Q: The target is bacteriohemerythrin from Arenimonas: MQILVWNDGLDIGIDVIDGQHRTIADNLNRLARARHGGGSDEVAQVFEQTADYALFHFGFEESLLEEAGYELLDSHRRAHAVFIDRVRALQDRFRAGEDTSEALHALLADWLFNHIRHEDRAYVDAVRAYMGATRN

The starting minibinder is: MLERLERALKKVVKSSKKPKKRKKLKKVLSEVLDIFEKLPDDSDKAFEEAVKIVESNGFNTQQNSDLAFFLFLLELNPDKEEIKKARKYLKKL

Here is the predicted structure of the unmutated complex.
Amino acid sequence: MQILVWNDGLDIGIDVIDGQHRTIADNLNRLARARHGGGSDEVAQVFEQTADYALFHFGFEESLLEEAGYELLDSHRRAHAVFIDRVRALQDRFRAGEDTSEALHALLADWLFNHIRHEDRAYVDAVRAYMGATRN
Amino acid sequence: MLERLERALKKVVKSSKKPKKRKKLKKVLSEVLDIFEKLPDDSDKAFEEAVKIVESNGFNTQQNSDLAFFLFLLELNPDKEEIKKARKYLKKL
């Protein structure tokens, strides 16, 4: 498993979302380190934390886009649904005794960089307008 | 903002399916609203205090997206009247 290096070019300009994206990257690095130097209990703990946080992020982002009235929300949800199903399947297999930690790392690392570049930047204007109107 | 707070509160309360945990969550949410009402000019301090109360009561702000989104809305600094009306709405849930 590779260590991910975050750079400012991956920030989309929405602080709460940028922070969540960075946390996903940090969790992926924790998973990689736990697998190389940690015991099986540490790997399991970091695995569940990594998977749960990704699912949390998908839910938060969808709530934000729904409240902001983002025109392409349904398309965004469909993209999330594919990854949600895969993350949960890896969790189920992990809990059943299979070491799916490398598969989870690869799935979320690929998703994180591709999703940011191609989908998340598209909603920035809608979210900024929502945040400005909400603060009065 | 009040309509947004009410929608978010409804989602947070419904995110807990167990009756005892839901009842505890409603009490915690009322305390969170109290914090933001008493610290209207320092949302960073209010947020920090709110997270402490939420987590000391066994809830995790990074595992419940509805709860996190409600706290995010409070950081956008609703006025005292909006907070008071949100508290009244919470009692009806």

A: Every structure and binding outcome here is computed rather than measured.

Q: With the starting binder as the template, what does A68P/F69Q do in its fourth helix?

A: Predicted binding is greatly reduced, and the complex can no longer be modelled reliably. In the template, binder Ala68 rests against target Phe56 and Phe60, while binder Phe69 covers target Phe60, Ser63, Leu64 and Glu67. Proline probably disrupts the helix, and glutamine puts a polar group on a largely hydrophobic patch. Either could account for the loss.

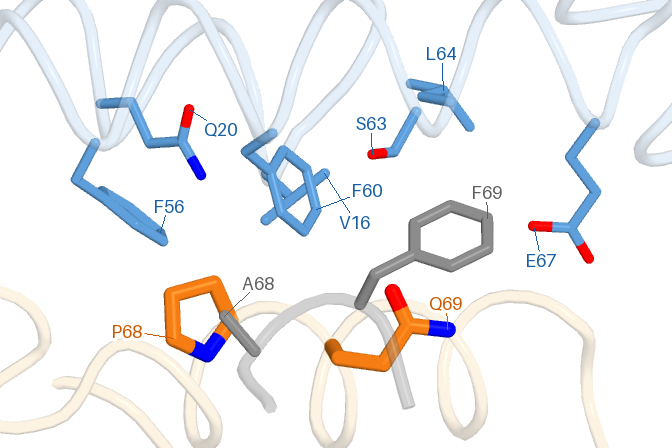
A68P/F69Q is shown near target Phe56, Phe60 and Leu64, with old side chains gray, new ones orange and target residues blue. These views use one predicted model apiece and draw its polar contacts as dashes; the text counts only contacts that most of the models share.

Q: What about Q62D/L76F, in the same helix?

A: Predicted binding is about unchanged, so the template stays. Binder Asp62 meets target Tyr53 as the glutamine does. Phe76 keeps the leucine's contact with target Thr134 and trades Arg135 for Met131, while binder Phe72 loses Met131 and Met1 loses Thr134. The larger ring seems to redistribute contacts without a net gain.

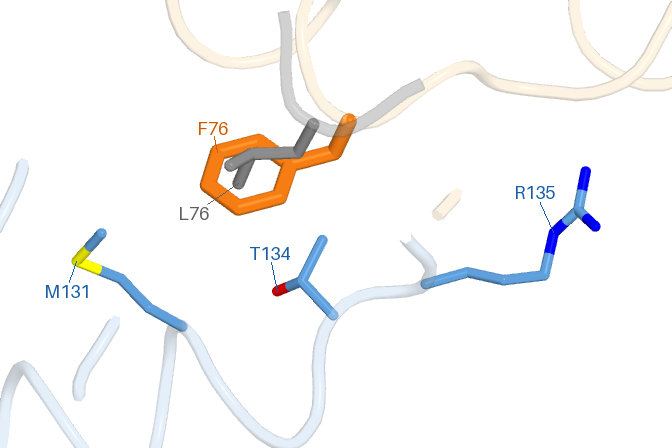
L76F is shown with target Met131, Thr134 and Arg135.

Q: How does R4M/F69R fare?

A: The calculation strongly disfavors it and finds no dependable binding arrangement. In the template, Arg4 of the binder's first helix lies against target Tyr130 and hydrogen-bonds to Thr134, a bond methionine is poorly equipped to replace. Arginine at binder position 69 would bring a charge to target Phe60 and Leu64, which plausibly outweighs any attraction to nearby Glu67.

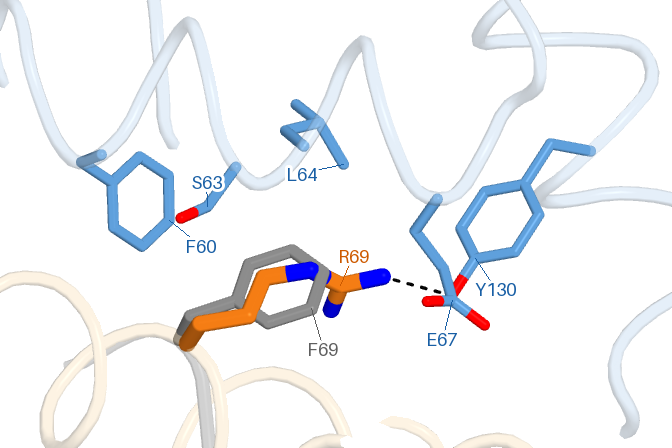
F69R is shown with target Phe60, Ser63, Leu64 and Glu67.

Q: And Q63M/E75D?

A: It makes little difference to predicted binding and is not kept. Binder Gln63 only grazes target Asp52 and Phe56, and methionine settles against Asp52. Binder Glu75 brushes target Arg135, whereas the shorter aspartate makes no lasting contact. Both positions appear peripheral.

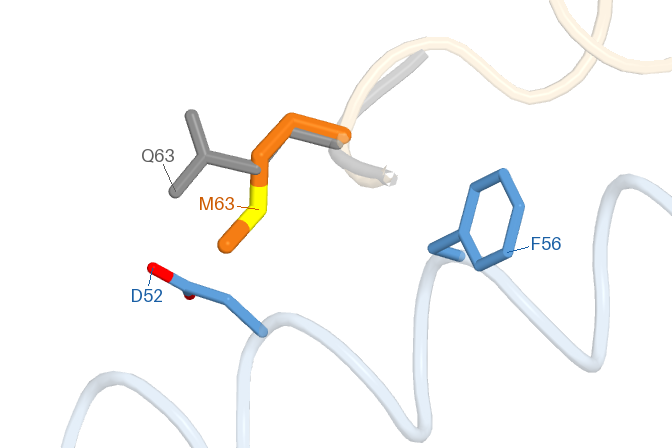
Q63M is shown with target Asp52 and Phe56.

Q: What happens with A68L/E75D?

A: This design is a poorer predicted binder. Binder Leu68 touches target Phe56 and Phe60, just as alanine does, and Asp75 stays marginal. Binder Leu76 gains a backbone hydrogen bond to target Asn136, but binder Arg4 and Gln62 lose their packing against target Thr134 and Tyr53. Since E75D is tolerated alongside Q63M, leucine is the likelier cause, perhaps because its bulk shifts the helix.

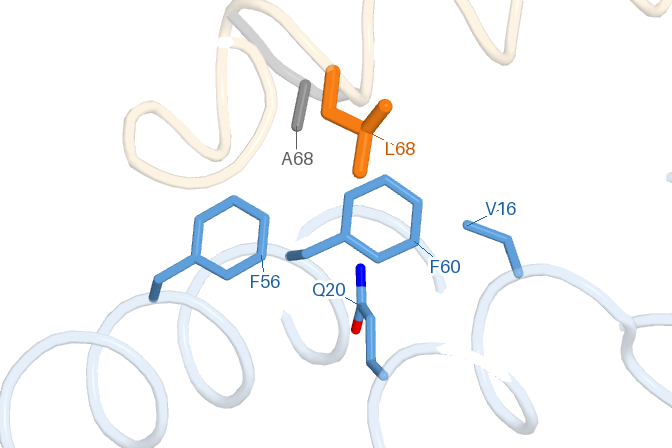
A68L is shown with target Val16, Gln20, Phe56 and Phe60.

Q: What does Q63M/L73P give?

A: It is expected to hurt badly, and the binder's placement becomes uncertain. Q63M has already appeared in a neutral design, which points to the proline. Binder Leu73 lies against target Tyr130 in the template. Proline would remove that side chain and, lacking a backbone NH, weaken the helix carrying most of the interface.

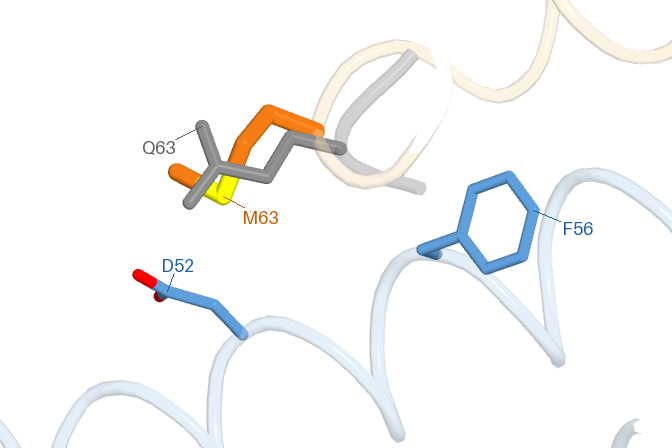
Q63M is shown beside target Asp52 and Phe56.

Q: How about R7I/S65G?

A: Predicted binding falls sharply. Binder Arg7, in the first helix, forms a salt bridge with target Glu67, while isoleucine finds no steady partner. Binder Ser65 fits against target Phe56, Gly59 and Phe60, but glycine only skims the two rings and generally destabilizes helices. Binder Met1 and Arg4 also lose contacts around target Tyr130 and Thr134. The two substitutions' effects cannot be separated.

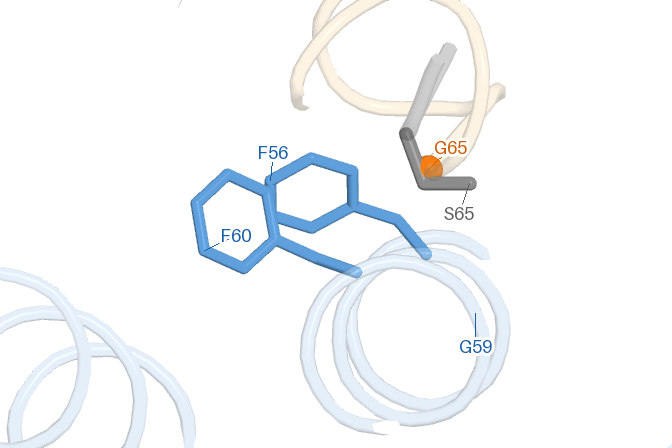
S65G is shown with target Phe56, Gly59 and Phe60.

Q: What is the result of Q63R/F72V?

A: It is a far poorer predicted binder, with no trustworthy model of the complex. The template's Phe72 sits among target Val16, Phe60, Leu64 and Met131. Valine is hydrophobic too, but probably too short to fill that space, and it suits helices less well. Binder position 63 has little contact to lose, though an effect of the added charge cannot be excluded.

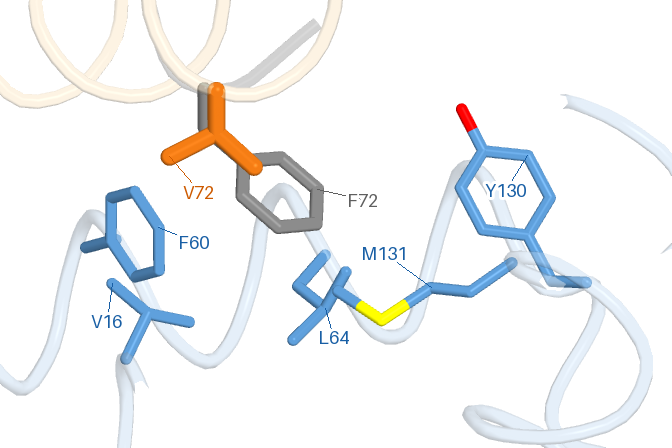
F72V is shown with target Val16, Phe60, Leu64 and Met131.

Q: And R4T/F69H?

A: The calculation disfavors this pair by a wide margin. Binder Thr4 touches target Glu67 in place of the arginine's contacts with Tyr130 and Thr134. Binder His69 still reaches target Phe60, Ser63 and Glu67 but loses Leu64, suggesting that a smaller, polar ring covers the patch less well. A new hydrogen bond from binder Ser65 to the backbone of target Phe56 does not make up the difference.

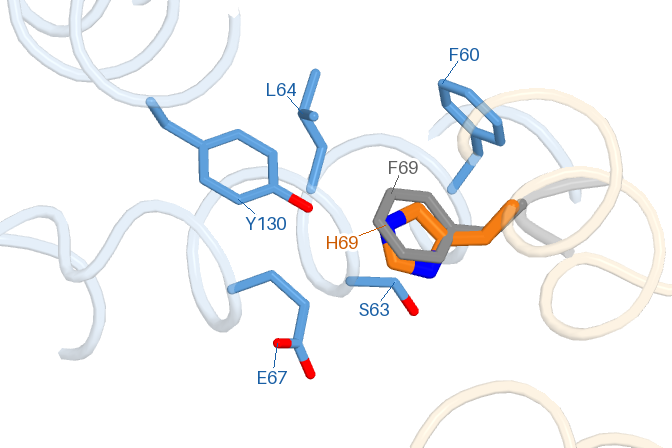
F69H is shown with target Phe60, Ser63, Leu64 and Glu67.

Q: What does N64A/S65A do?

A: Predicted binding is greatly improved, and this design becomes the template. Binder Ala64 grazes target Phe56 as the asparagine does, and Ala65 sits against Phe56 and Gly59. Binder Lys11 gains a hydrogen bond to target Ser63 but also approaches the like-charged target Arg77, while binder Met1 and Arg4 lose some contacts around target Tyr130 and Thr134.

These contacts alone hardly explain so large a gain. Alanine may stabilize the helix, and a methyl group may suit the flat, nonpolar spot over target Gly59 better than a hydroxyl. Neither substitution can be credited alone.

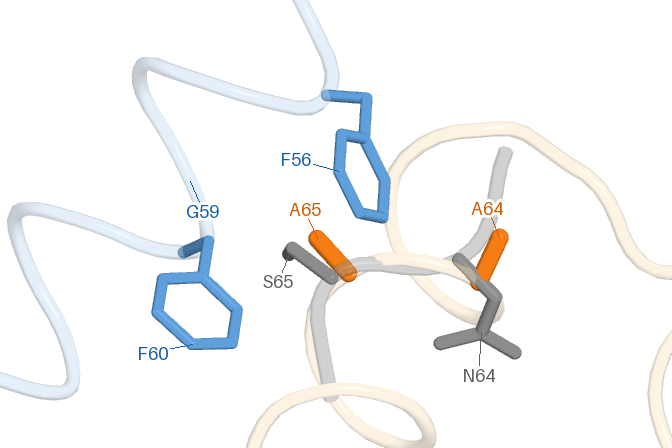
N64A/S65A is shown with target Phe56, Gly59 and Phe60.

Q: On that template, what about A65S/N77S?

A: Predicted binding is much reduced. Binder Ser65 stays over target Gly59 but trades packing against Phe56 for a hydrogen bond to its backbone. The template's Asn77, in the loop after the fourth helix, hydrogen-bonds to the backbone of target Thr134 and lies along Thr134, Arg135 and Asn136. Serine there merely brushes Arg135. Both changes may matter, and renewed contacts from binder Met1 and Arg4 do not compensate.

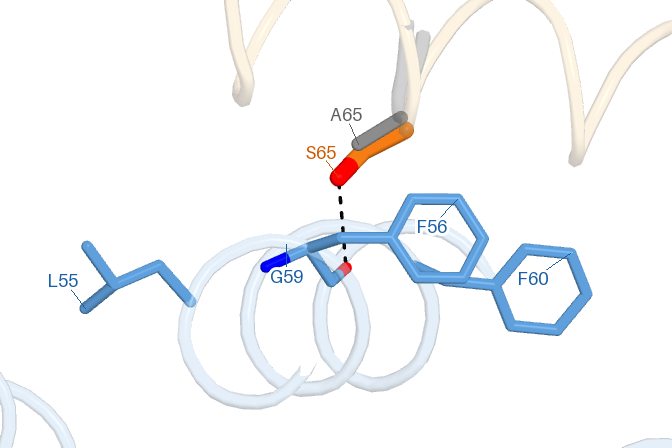
A65S is shown with target Leu55, Phe56, Gly59 and Phe60.

Q: How does R7G/N77F compare?

A: It is expected to hurt considerably. Binder Gly7 loses the salt bridge to target Glu67, although binder Arg4 takes up that pairing. Binder Phe77 touches only target Thr134, and its ring cannot supply the asparagine's hydrogen bond. Losing that polar fit and placing glycine in the first helix are both plausible costs.

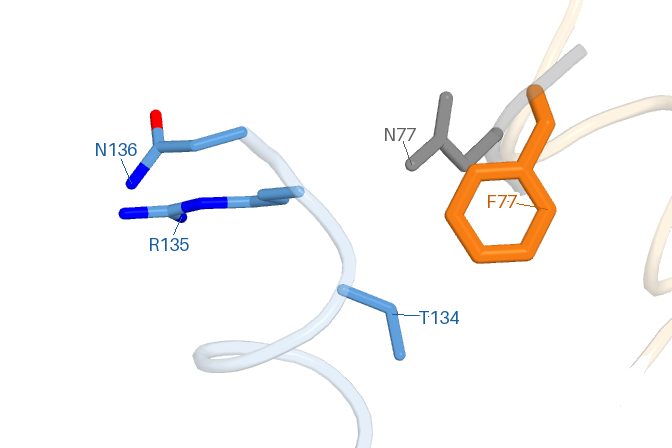
N77F is shown with target Thr134, Arg135 and Asn136.

Q: What comes of R4T/F72K?

A: The design is strongly disfavored, and the calculation cannot settle on a bound position. In this template, binder Arg4 simply leans on target Thr134, whereas Phe72 occupies the hydrophobic site formed by target Val16, Phe60, Leu64 and Met131. Burying a lysine charge there is probably the larger problem.

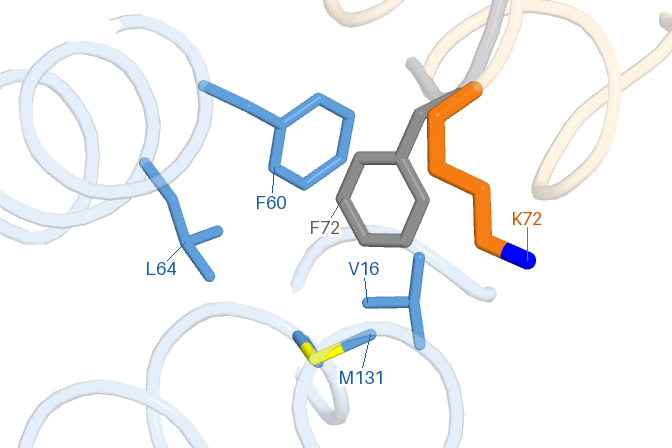
F72K is shown with target Val16, Phe60, Leu64 and Met131.

Q: And A68R/L73F?

A: Predicted binding drops steeply, leaving no reliable complex to inspect. Arginine would put a long, charged side chain where binder Ala68 fits against target Phe56 and Phe60. Crowding there would agree with the A68L result. Phenylalanine might also fit against target Tyr130 less well than binder Leu73, but its own effect is unknown.

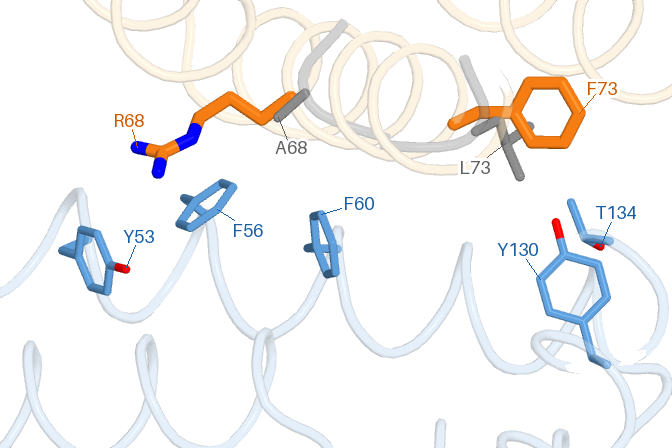
A68R/L73F is shown with target Phe56, Phe60 and Tyr130.

Q: What about L76I/N77S?

A: This is a much poorer predicted binder. The template's Leu76 spans target Met131, Thr134 and Arg135, but isoleucine, which branches nearer the backbone, reaches only Thr134. Binder Ser77 keeps the hydrogen bond to the Thr134 backbone this time, yet loses Arg135 and Asn136. Despite added contacts from binder Met1 and Arg4, the thinner coverage of this end of the target probably explains the decline.

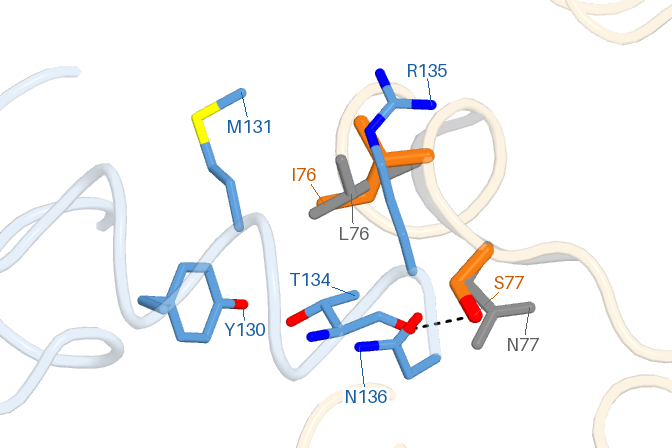
L76I/N77S is shown with target Met131, Thr134, Arg135 and Asn136.

Q: How does A65L/A68M turn out?

A: The calculation weighs heavily against it. Binder Leu65 touches target Phe56, Gly59 and Phe60, Met68 retains both rings, and binder Met1 and Arg4 regain contacts. However, binder Lys11 loses its hydrogen bond to target Ser63 and its salt bridge to Glu66, while also moving away from target Arg77. The larger side chains may act as a wedge, so that added hydrophobic surface comes at the expense of fit.

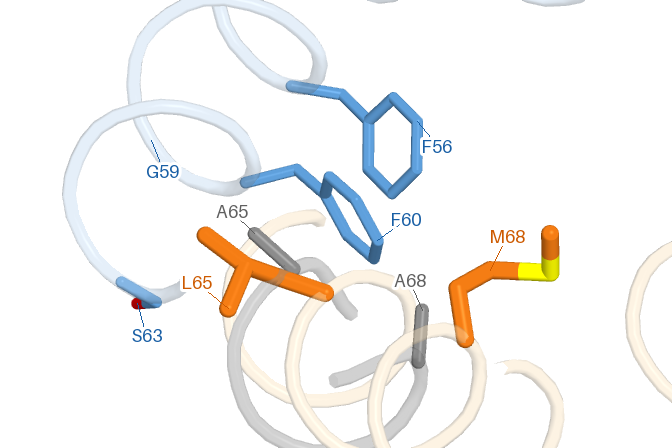
A65L/A68M is shown with target Phe56, Gly59, Phe60 and Ser63.

Q: What does F69Y/L73D do?

A: Predicted binding is severely reduced, and no convincing bound arrangement emerges. Tyrosine keeps the ring of binder Phe69 but adds a hydroxyl that needs room and a partner near target Phe60, Leu64 and Glu67. Aspartate replaces binder Leu73 against target Tyr130 with a short, charged group that favors helices less. The aspartate could explain the result by itself, so tyrosine's effect remains open.

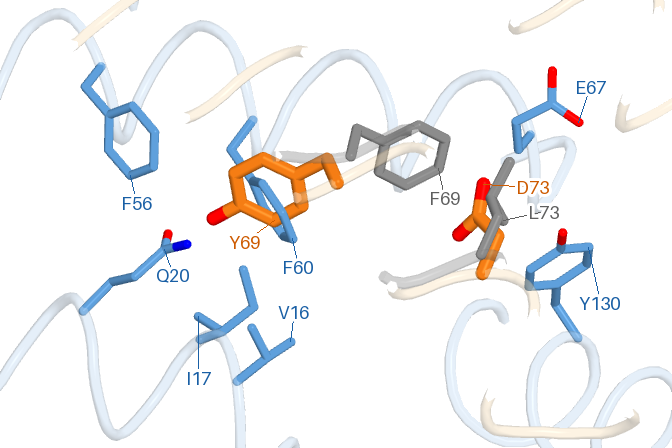
F69Y/L73D is laid onto the template's pose, near target Phe60, Glu67 and Tyr130.

Q: And T61S/D66N?

A: It is a better predicted binder and becomes the template. Binder Ser61 keeps the threonine's contacts with target Leu55 and Phe56 and adds a hydrogen bond to the backbone of Asp52. Binder Asn66, like the aspartate, only grazes target Ser63, but removing its charge may ease repulsion from target Glu66 and Glu67. Either or both could be responsible.

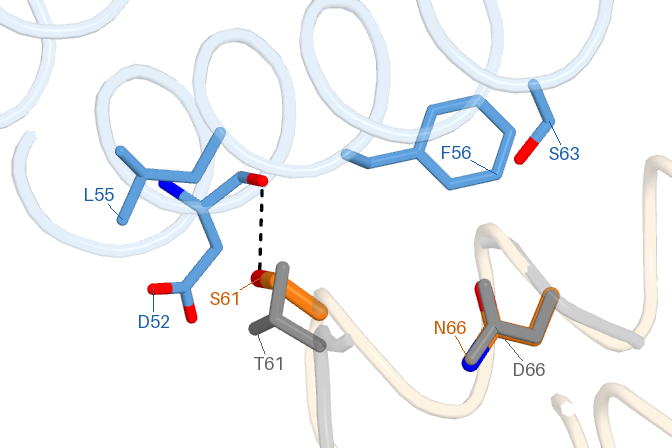
T61S/D66N is shown with target Asp52, Leu55, Phe56 and Ser63.

Q: Which design is best overall?

A: The one carrying T61S/N64A/S65A/D66N, a far better predicted binder than the start, with a confidently modelled interface: MLERLERALKKVVKSSKKPKKRKKLKKVLSEVLDIFEKLPDDSDKAFEEAVKIVESNGFNSQQAANLAFFLFLLELNPDKEEIKKARKYLKKL

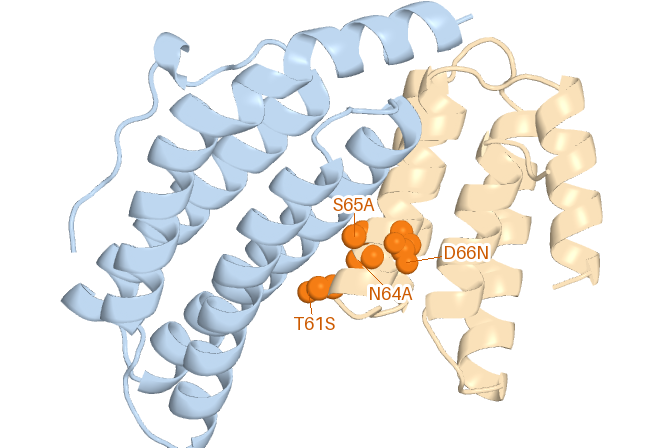
The final complex is shown with the target pale blue, the binder pale orange and side chains that differ from the start as orange spheres.

Q: What does this target want from a binder?

A: The predictions favor an unbroken helix laid closely across its hydrophobic face, though paired substitutions make each position's preference an inference. Small binder residues suit the stretch over target Phe56, Gly59 and Phe60: alanine at 64, 65 and 68, with Ser61 reaching the backbone of target Asp52 and a neutral Asn66 alongside. Large hydrophobic residues suit the next stretch, with binder Phe69 and Phe72 covering target Phe60 and Leu64, Leu73 against target Tyr130, and Leu76 against target Met131 and Thr134.

At the edges, the favored design uses binder Arg7 and Lys11 to pair with target Glu67 and Glu66, and binder Asn77 to hydrogen-bond to the backbone of target Thr134. Binder positions 62, 63 and 75 appear more tolerant.

The predictions argue against proline or glycine in the contacting helices, bulk at binder positions 65 and 68, polar or charged replacements at 69, 72 and 73, a smaller side chain at 72, and giving up Asn77.